Editing a minibinder against a Lacticaseibacillus dehydratase

The starting design is a 93-residue minibinder, modelled with its strands and nearby loops lying against strands of the target, 3-hydroxymyristoyl 3-hydroxydecanoyl-(acyl carrier protein) dehydratase from Lacticaseibacillus.

Starting design: RSRLRDFLDYDFEDMELAKAMQGRDEDGNFYLFFLFYSESGEYAVVVITGSAAADPQGYLVADILSTRVLEVTKEEFENMTPEEGLELVEENQ

Target: MMVMDTQTIQELIPNRYPIFYIDRVTDLVPDQSITAERYVSATDETLAPGTWQLPSTLIIETLAQAASILILKSPQFAGKTAYLASIGAADFLQPVTAGSIMELRVDMTKVRANMGIVATQALVDGQVAVTAELHFIVSPQVNA

Co-folded model of the target and the binder:
Amino acid sequence: MMVMDTQTIQELIPNRYPIFYIDRVTDLVPDQSITAERYVSATDETLAPGTWQLPSTLIIETLAQAASILILKSPQFAGKTAYLASIGAADFLQPVTAGSIMELRVDMTKVRANMGIVATQALVDGQVAVTAELHFIVSPQVNA
Amino acid sequence: RSRLRDFLDYDFEDMELAKAMQGRDEDGNFYLFFLFYSESGEYAVVVITGSAAADPQGYLVADILSTRVLEVTKEEFENMTPEEGLELVEENQ
């Protein structure tokens, strides 16, 4: 069941074409967890040439965008943005290739006034492809 | 006698975010500065160093190269600009 479509997601996070990677949210438990999806099309411009694989850095960015939705749905962070500050641990277990639907699971593990820590997983066909612990700073959008 | 601390080991309990800013060095690396303080008089700047590189298709991909915490004086904190932040990072590598 879809909880948030693309337009609704874009009302919450600042990411836009060509670096917007969340297609829909299918489950959301405020301040606890989110499940979202990314459809990896064969025409996806982010695929590595020649391998049809999504680069590892873009898998992390995709997970970070899903985490940002969860963090920013908290009323205490309304009008702010979440900046990925550090990756605490990450495991890349299987590649993600064209034609996949990535299921993105994010659990909030710690929240502070301007920081959040999440445990994330990307799954393809029910198998965990990537896990990552992500650390965010939450602040007003940074201007020069 | 470095003022730099590892981000993952630094305790931000009782610290508040005062402001954030960004800058770029001569090589095109970007920096994000998040200025935190405590009422007990501690001042710290989270410095996120990243490389903004276009992939072959021209989309911007930002990689975090490092995230460190720079402990600063009240004067340095209150006068912080992106240029001063970059100098402090260079001086305290």
């Amino acid at each position: 069941m879809m909880v948030m479509d693309t337009q609704t997601i874009q009302e919450l996070i600042p990411n836009r074409y060509p670096i917007f990677y969340i297609d829909r949210v299918t489950d959301l438990v405020p301040d606890q967890s989110i499940t979202a999806e990314r459809y990896v099309s064969a025409t996806d411009e982010t695929l590595a040439p020649g391998t049809w694989q999504l680069p590892s850095t873009l898998i992390i960015e995709t997970l970070a965008q899903a985490a940002s939705i969860l963090i920013l749905k908290s009323p205490q962070f309304a009008g702010k943005t979440a900046y990925l500050a550090s990756i605490g641990a990450a495991d890349f277990l299987q590649p993600v290739t064209a034609g996949s639907i990535m299921e993105l699971r994010v659990d909030m593990t710690k929240v502070r006034a301007n920081m959040g820590i999440v445990a994330t997983q990307a799954l393809v066909d029910g198998q965990v492809a990537v896990t990552a612990e992500l650390h965010f700073i939450v602040s007003p959008q940074v201007n020069a | 006698r470095s003022r730099l601390r590892d981000f993952l080991d630094y305790d931000f309990e009782d610290m508040e975010l005062a402001k954030a800013m960004q800058g770029r060095d001569e090589d095109g690396n970007f920096y994000l500065f998040f200025l935190f303080y405590s009422e007990s008089g501690e001042y710290a700047v989270v410095v996120i160093t990243g490389s903004a590189a276009a992939d072959p298709q021209g989309y911007l991909v930002a990689d975090i190269l490092s995230t460190r915490v720079l402990e600063v004086t009240k004067e340095e904190f209150e006068n912080m600009t992106p240029e001063e932040g970059l100098e402090l990072v260079e001086e305290n590598q």

The binder's strand residues L32, F34, F36, V46 and I48 cover a largely hydrophobic target patch that includes Y83, A85, M115, I137 and V142. Binder F7, L8 and F12 reach in from a loop, while E13, L17 and T67 make polar contacts. Every structure and outcome here is computed, so better and worse refer to predictions, not measurements. Each design is built from and compared with the template, the best design so far.

What does F to I at position 34, in the binder's third strand, do?

Result: Computed binding goes down sharply. F34 touches target Y83, I137, S139 and V142, whereas the edited binder cannot be placed reliably. The smaller, branched isoleucine probably cannot cover the same surface as the ring.

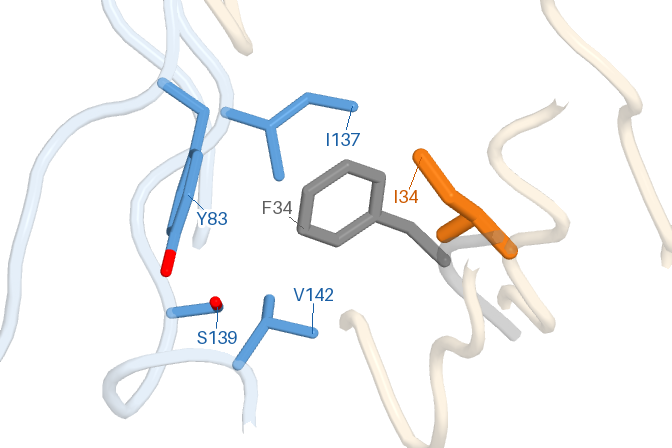
F to I at position 34, overlaid on the template's pose, with the old side chain gray, the new one orange and target Y83, I137, S139 and V142 blue. These views use one predicted model apiece and draw its polar contacts as dashes; the text counts only contacts that most of the models share.

What about E to D at position 13 with I to V at position 64, both in loops?

Result: Predicted affinity is about unchanged. D13 keeps the salt bridge to target R112 and adds another to K110, while V64 loses isoleucine's contact with target L84. The gain and loss may offset each other.

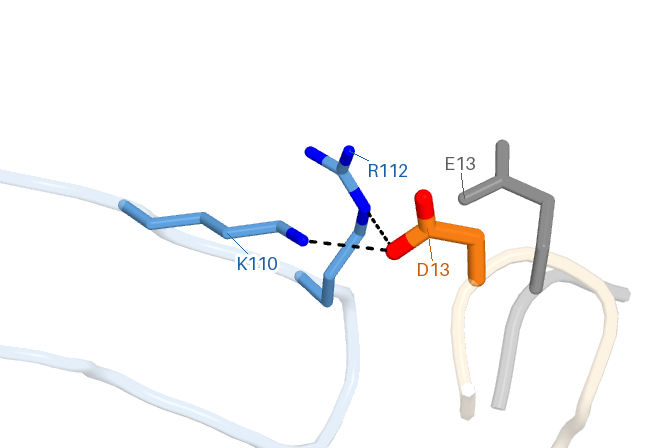
E to D at position 13, with target K110 and R112.

How do E to M at position 16 and A to I at position 20 fare in the second strand?

Result: This is a far poorer predicted binder. Originally E16 grazes target N114, and A20 grazes S139 and V142. Now the binder sits differently, with M16 making no lasting contact and I20 meeting target I87, A90 and F92, including a backbone hydrogen bond to A90. Neither edit can be blamed alone.

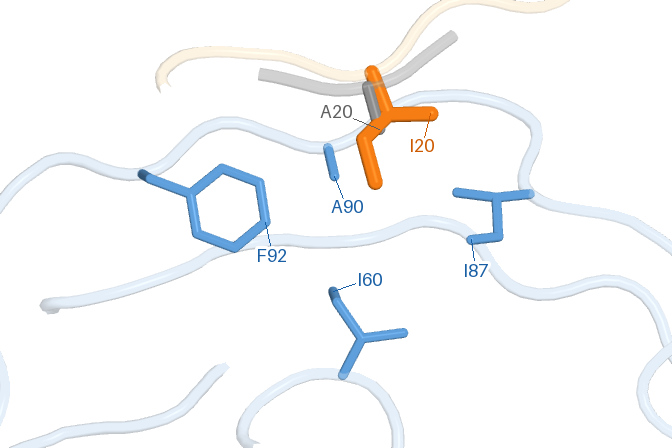
A to I at position 20, with the template overlaid on the new pose beside target I60, I87, A90 and F92.

What follows from F to G at position 36, in the third strand?

Result: Predicted affinity decreases greatly. F36 rests against target N114, M115 and I137, and with glycine no dependable binding arrangement emerges. Removing the ring likely leaves a hydrophobic gap and may loosen the strand.

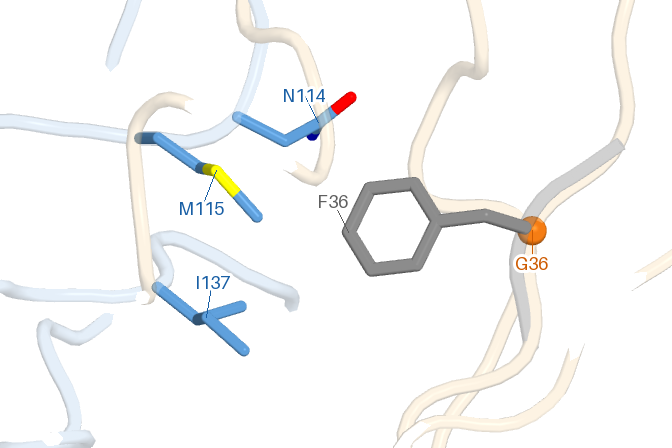
F to G at position 36, overlaid on the template's pose beside target N114, M115 and I137.

And F to Y at loop position 12 together with F to H at position 36?

Result: The design is predicted to bind far worse. Both phenylalanines touch target M115, with F36 also reaching N114 and I137, but the new binder's placement is uncertain. More polar rings may suit this greasy patch badly, though their separate effects are not resolved here.

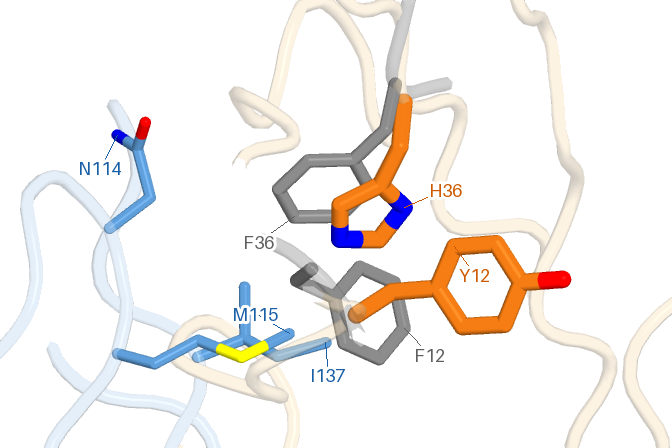
F to Y at position 12 and F to H at position 36, overlaid on the template's pose beside target N114, M115 and I137.

How does F to I at position 12 compare?

Result: Computed binding holds roughly level. Where F12 presses against target M115, I12 only brushes M115 and I137. Binder F7 and F36 also lose M115, but E13 gains a salt bridge to target K110 and closer contact with R112, perhaps compensating.

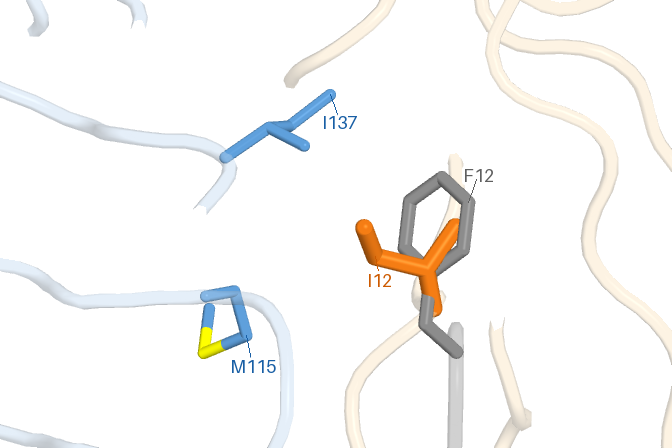
F to I at position 12, with target M115 and I137.

What of F to L at position 12 plus A to P at position 20?

Result: The design is predicted to bind about as well as the template. L12 retains target M115, and P20 settles against V142, which alanine only skims. Binder F7 and F36 again lose M115. Position 12 apparently does not require a ring.

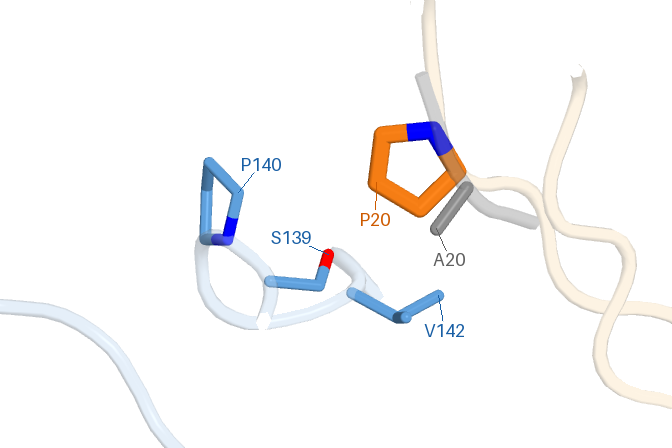
A to P at position 20, with target S139, P140 and V142.

What happens with K to G at position 19, in the second strand?

Result: The edit is predicted to boost binding, and this design becomes the template. Neither lysine nor glycine here touches the target consistently, so the contacts do not explain the gain.

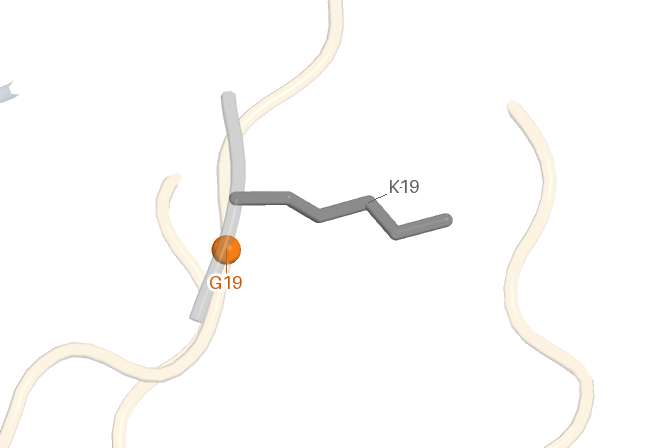
K to G at position 19, with no target residue near enough to draw.

With G19 in place, what does F to I at position 34 do?

Result: Predicted affinity again decreases steeply. The ring's contacts with target Y83, I137, S139 and V142 give way to an uncertain placement, suggesting that hydrophobic character alone is insufficient here.

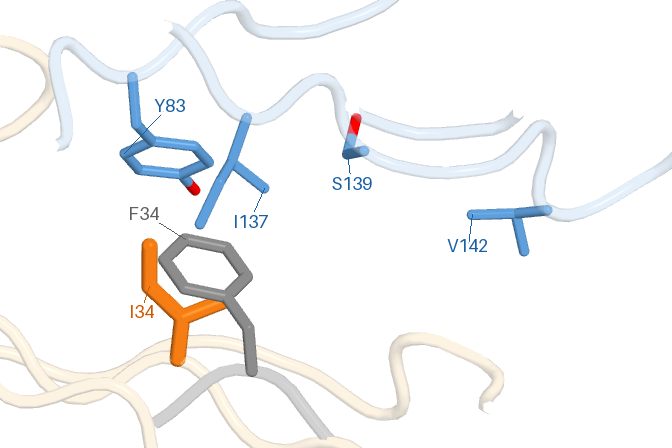
F to I at position 34, with target Y83, I137, S139 and V142.

How does D to Y at loop position 11 turn out?

Result: Computed binding goes down a long way. D11 lightly touches target R112, while Y11 finds no stable partner. The binder shifts, its R5 forming a salt bridge with target E133 as F7 leaves A85, S86 and M115. The negative charge near R112 may help position this loop.

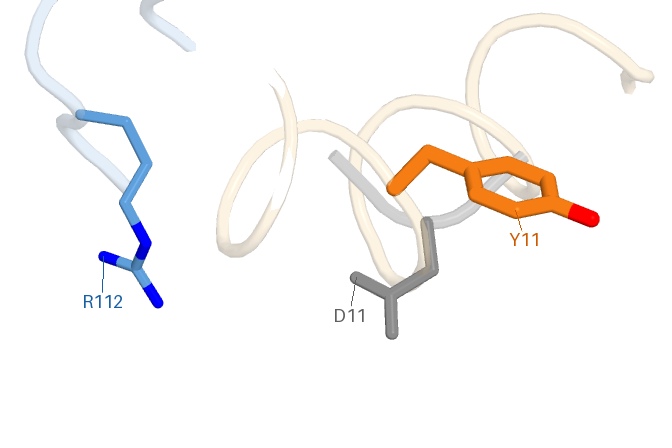
D to Y at position 11, with target R112.

What about Q to F at position 57, in another loop?

Result: Predicted affinity stays much the same. Q57 skims target Y83, Q141 and V142, whereas F57 lies against target Y17 and P18. The new hydrophobic contact brings no clear benefit, and the edit is not kept.

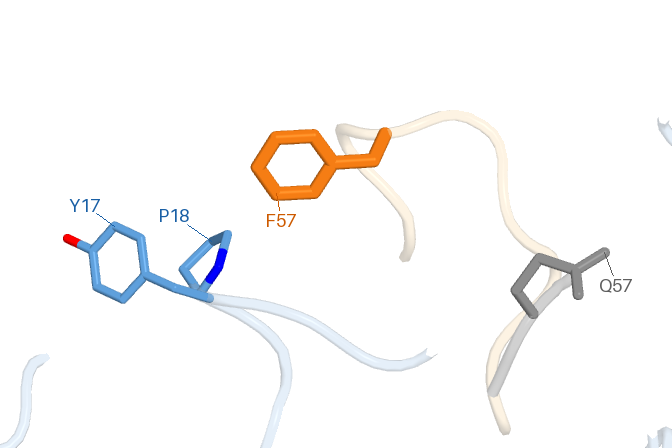
Q to F at position 57, with the template overlaid on the new pose beside target Y17 and P18.

What does F to Y at position 12 do by itself?

Result: It is predicted to diminish binding. Y12 still meets target M115, but binder L8 loses target S86. Since isoleucine and leucine are tolerated, the added hydroxyl may be what disturbs the loop.

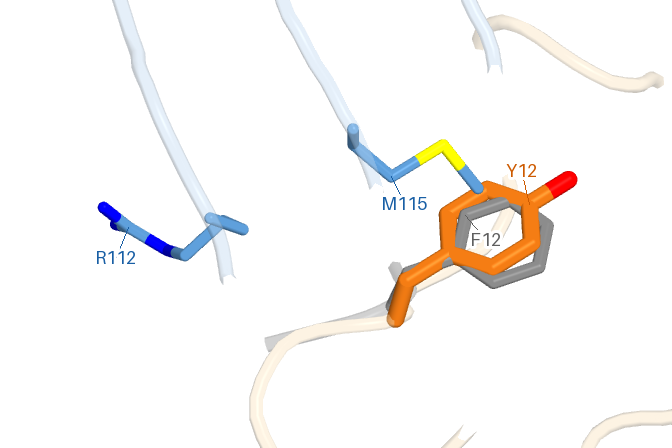
F to Y at position 12, with target R112 and M115.

How does T to F at position 67, in the fifth strand, fare?

Result: The design is a much poorer predicted binder. T67 sits against target A85 and hydrogen-bonds to its backbone, while the edited binder has no trustworthy placement. Phenylalanine lacks the hydroxyl and is probably too bulky for this spot.

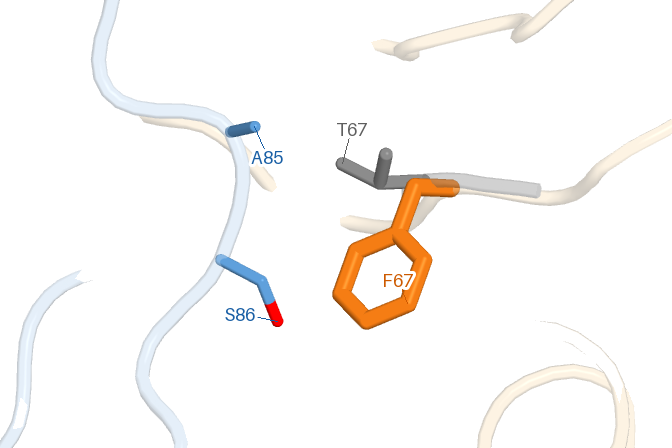
T to F at position 67, overlaid on the template's pose beside target A85 and S86.

What comes of the loop edits Q to N at position 57 and A to S at position 62?

Result: Predicted affinity increases, and both edits join G19 in the template. In place of glutamine's glancing contacts, N57 nestles against target Y83 and Q141 and hydrogen-bonds to Y83 and the V142 backbone. S62 touches target T57, as alanine does. Binder Y59 gains a hydrogen bond to the target's L84 backbone, and L60 reaches target I19 and E61. The shorter amide may seat the loop better, but neither edit is tested alone.

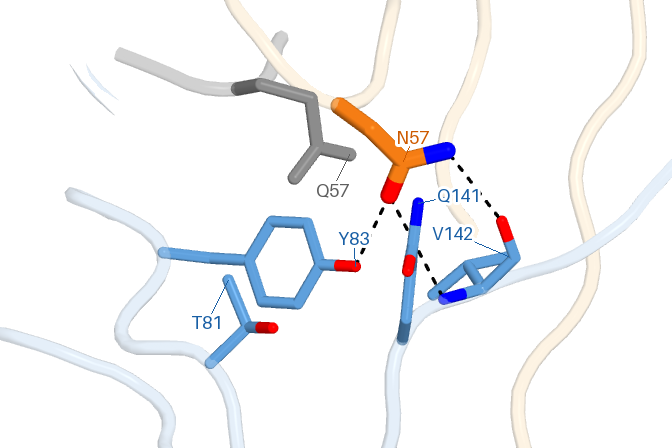
Q to N at position 57, with target T81, Y83, Q141 and V142.

What about L to Q at position 17 with I to M at position 48, in the second and fourth strands?

Result: Together they are predicted to diminish binding greatly. Q17 stays against target N114 and hydrogen-bonds to S139, but lacks leucine's backbone hydrogen bond to N114. M48 keeps target A85 and adds Y83. Meanwhile binder Q22, F36 and N57 lose their packing against A144, I137 and Y83, respectively. These losses may outweigh the local gains.

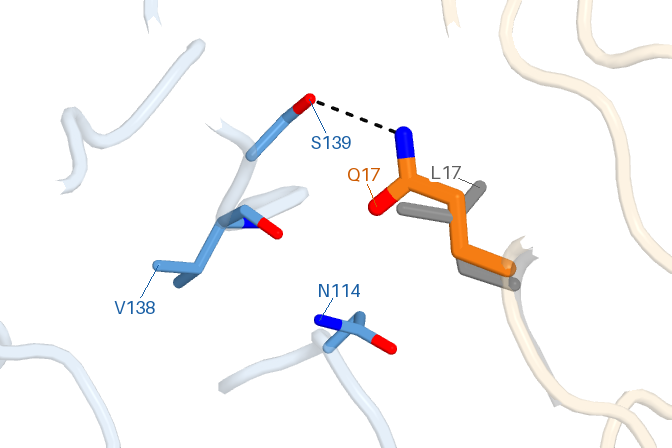
L to Q at position 17, with target N114, V138 and S139.

And L to I at position 17 with F to V at position 34?

Result: This design is predicted to bind much worse. L17 contacts target N114 and S139, and F34 spans the patch around Y83 and I137, but the edited binder cannot be positioned with confidence. Losing the ring is a plausible cause, given the isoleucine results at position 34, although I17 may contribute.

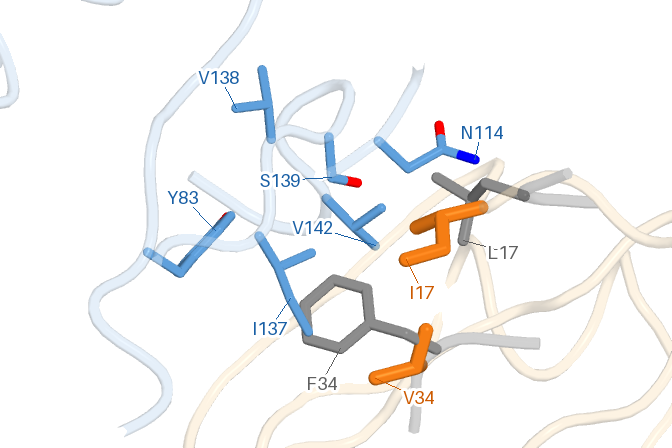
L to I at position 17 and F to V at position 34, with target Y83, N114, I137, V138, S139 and V142.

What does S to R at position 62 do?

Result: Computed binding goes down. S62 lies against target T57, whereas R62 only grazes I19 and E61. Binder N57 also loses its hydrogen bond to Y83 and its packing against Y83 and Q141, suggesting that the long, charged side chain unseats the loop.

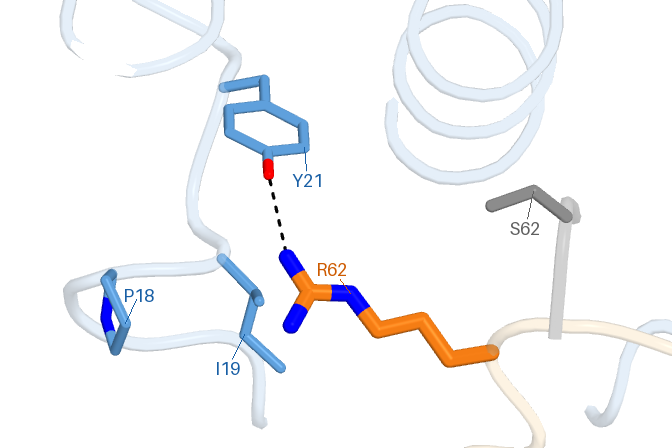
S to R at position 62, with the template overlaid on the new pose beside target P18, I19 and Y21.

The best design overall carries K to G at position 19, Q to N at position 57 and A to S at position 62. It is a far better predicted binder than the start, and its interface is modelled with confidence.

Final design: RSRLRDFLDYDFEDMELAGAMQGRDEDGNFYLFFLFYSESGEYAVVVITGSAAADPNGYLVSDILSTRVLEVTKEEFENMTPEEGLELVEENQ

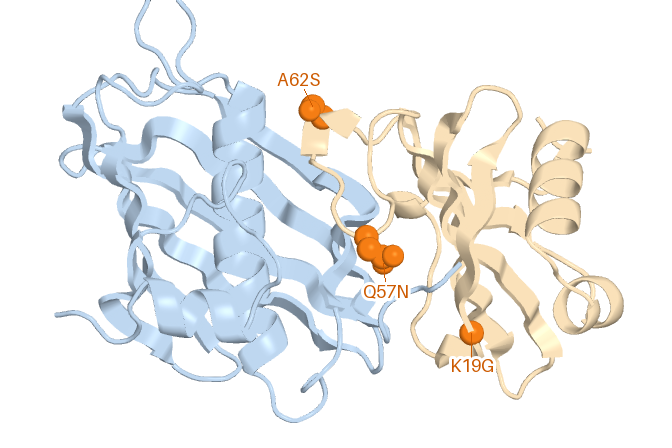
The final complex, with the target pale blue, the binder pale orange and the side chains that differ from the start as orange spheres.

Against this target, the predictions favor phenylalanines at binder positions 34 and 36, covering the patch around target Y83, M115, I137 and V142. They favor keeping L17 beside target N114, and a small hydrogen-bonding threonine at position 67 beside target A85. Position 12 accepts several nonpolar side chains, while D11 and an acidic residue at position 13 suit the positive charge around target R112. The predicted gains come from glycine at position 19, for reasons the contacts leave open, and from the compact polar pair N57 and S62, facing target Y83 and T57.

The predictions disfavor shrinking either central phenylalanine, placing tyrosine at position 11 or 12, and putting a bulky residue at position 62 or 67. They also give little reason to pursue a new contact if it pulls the binder away from those it already makes.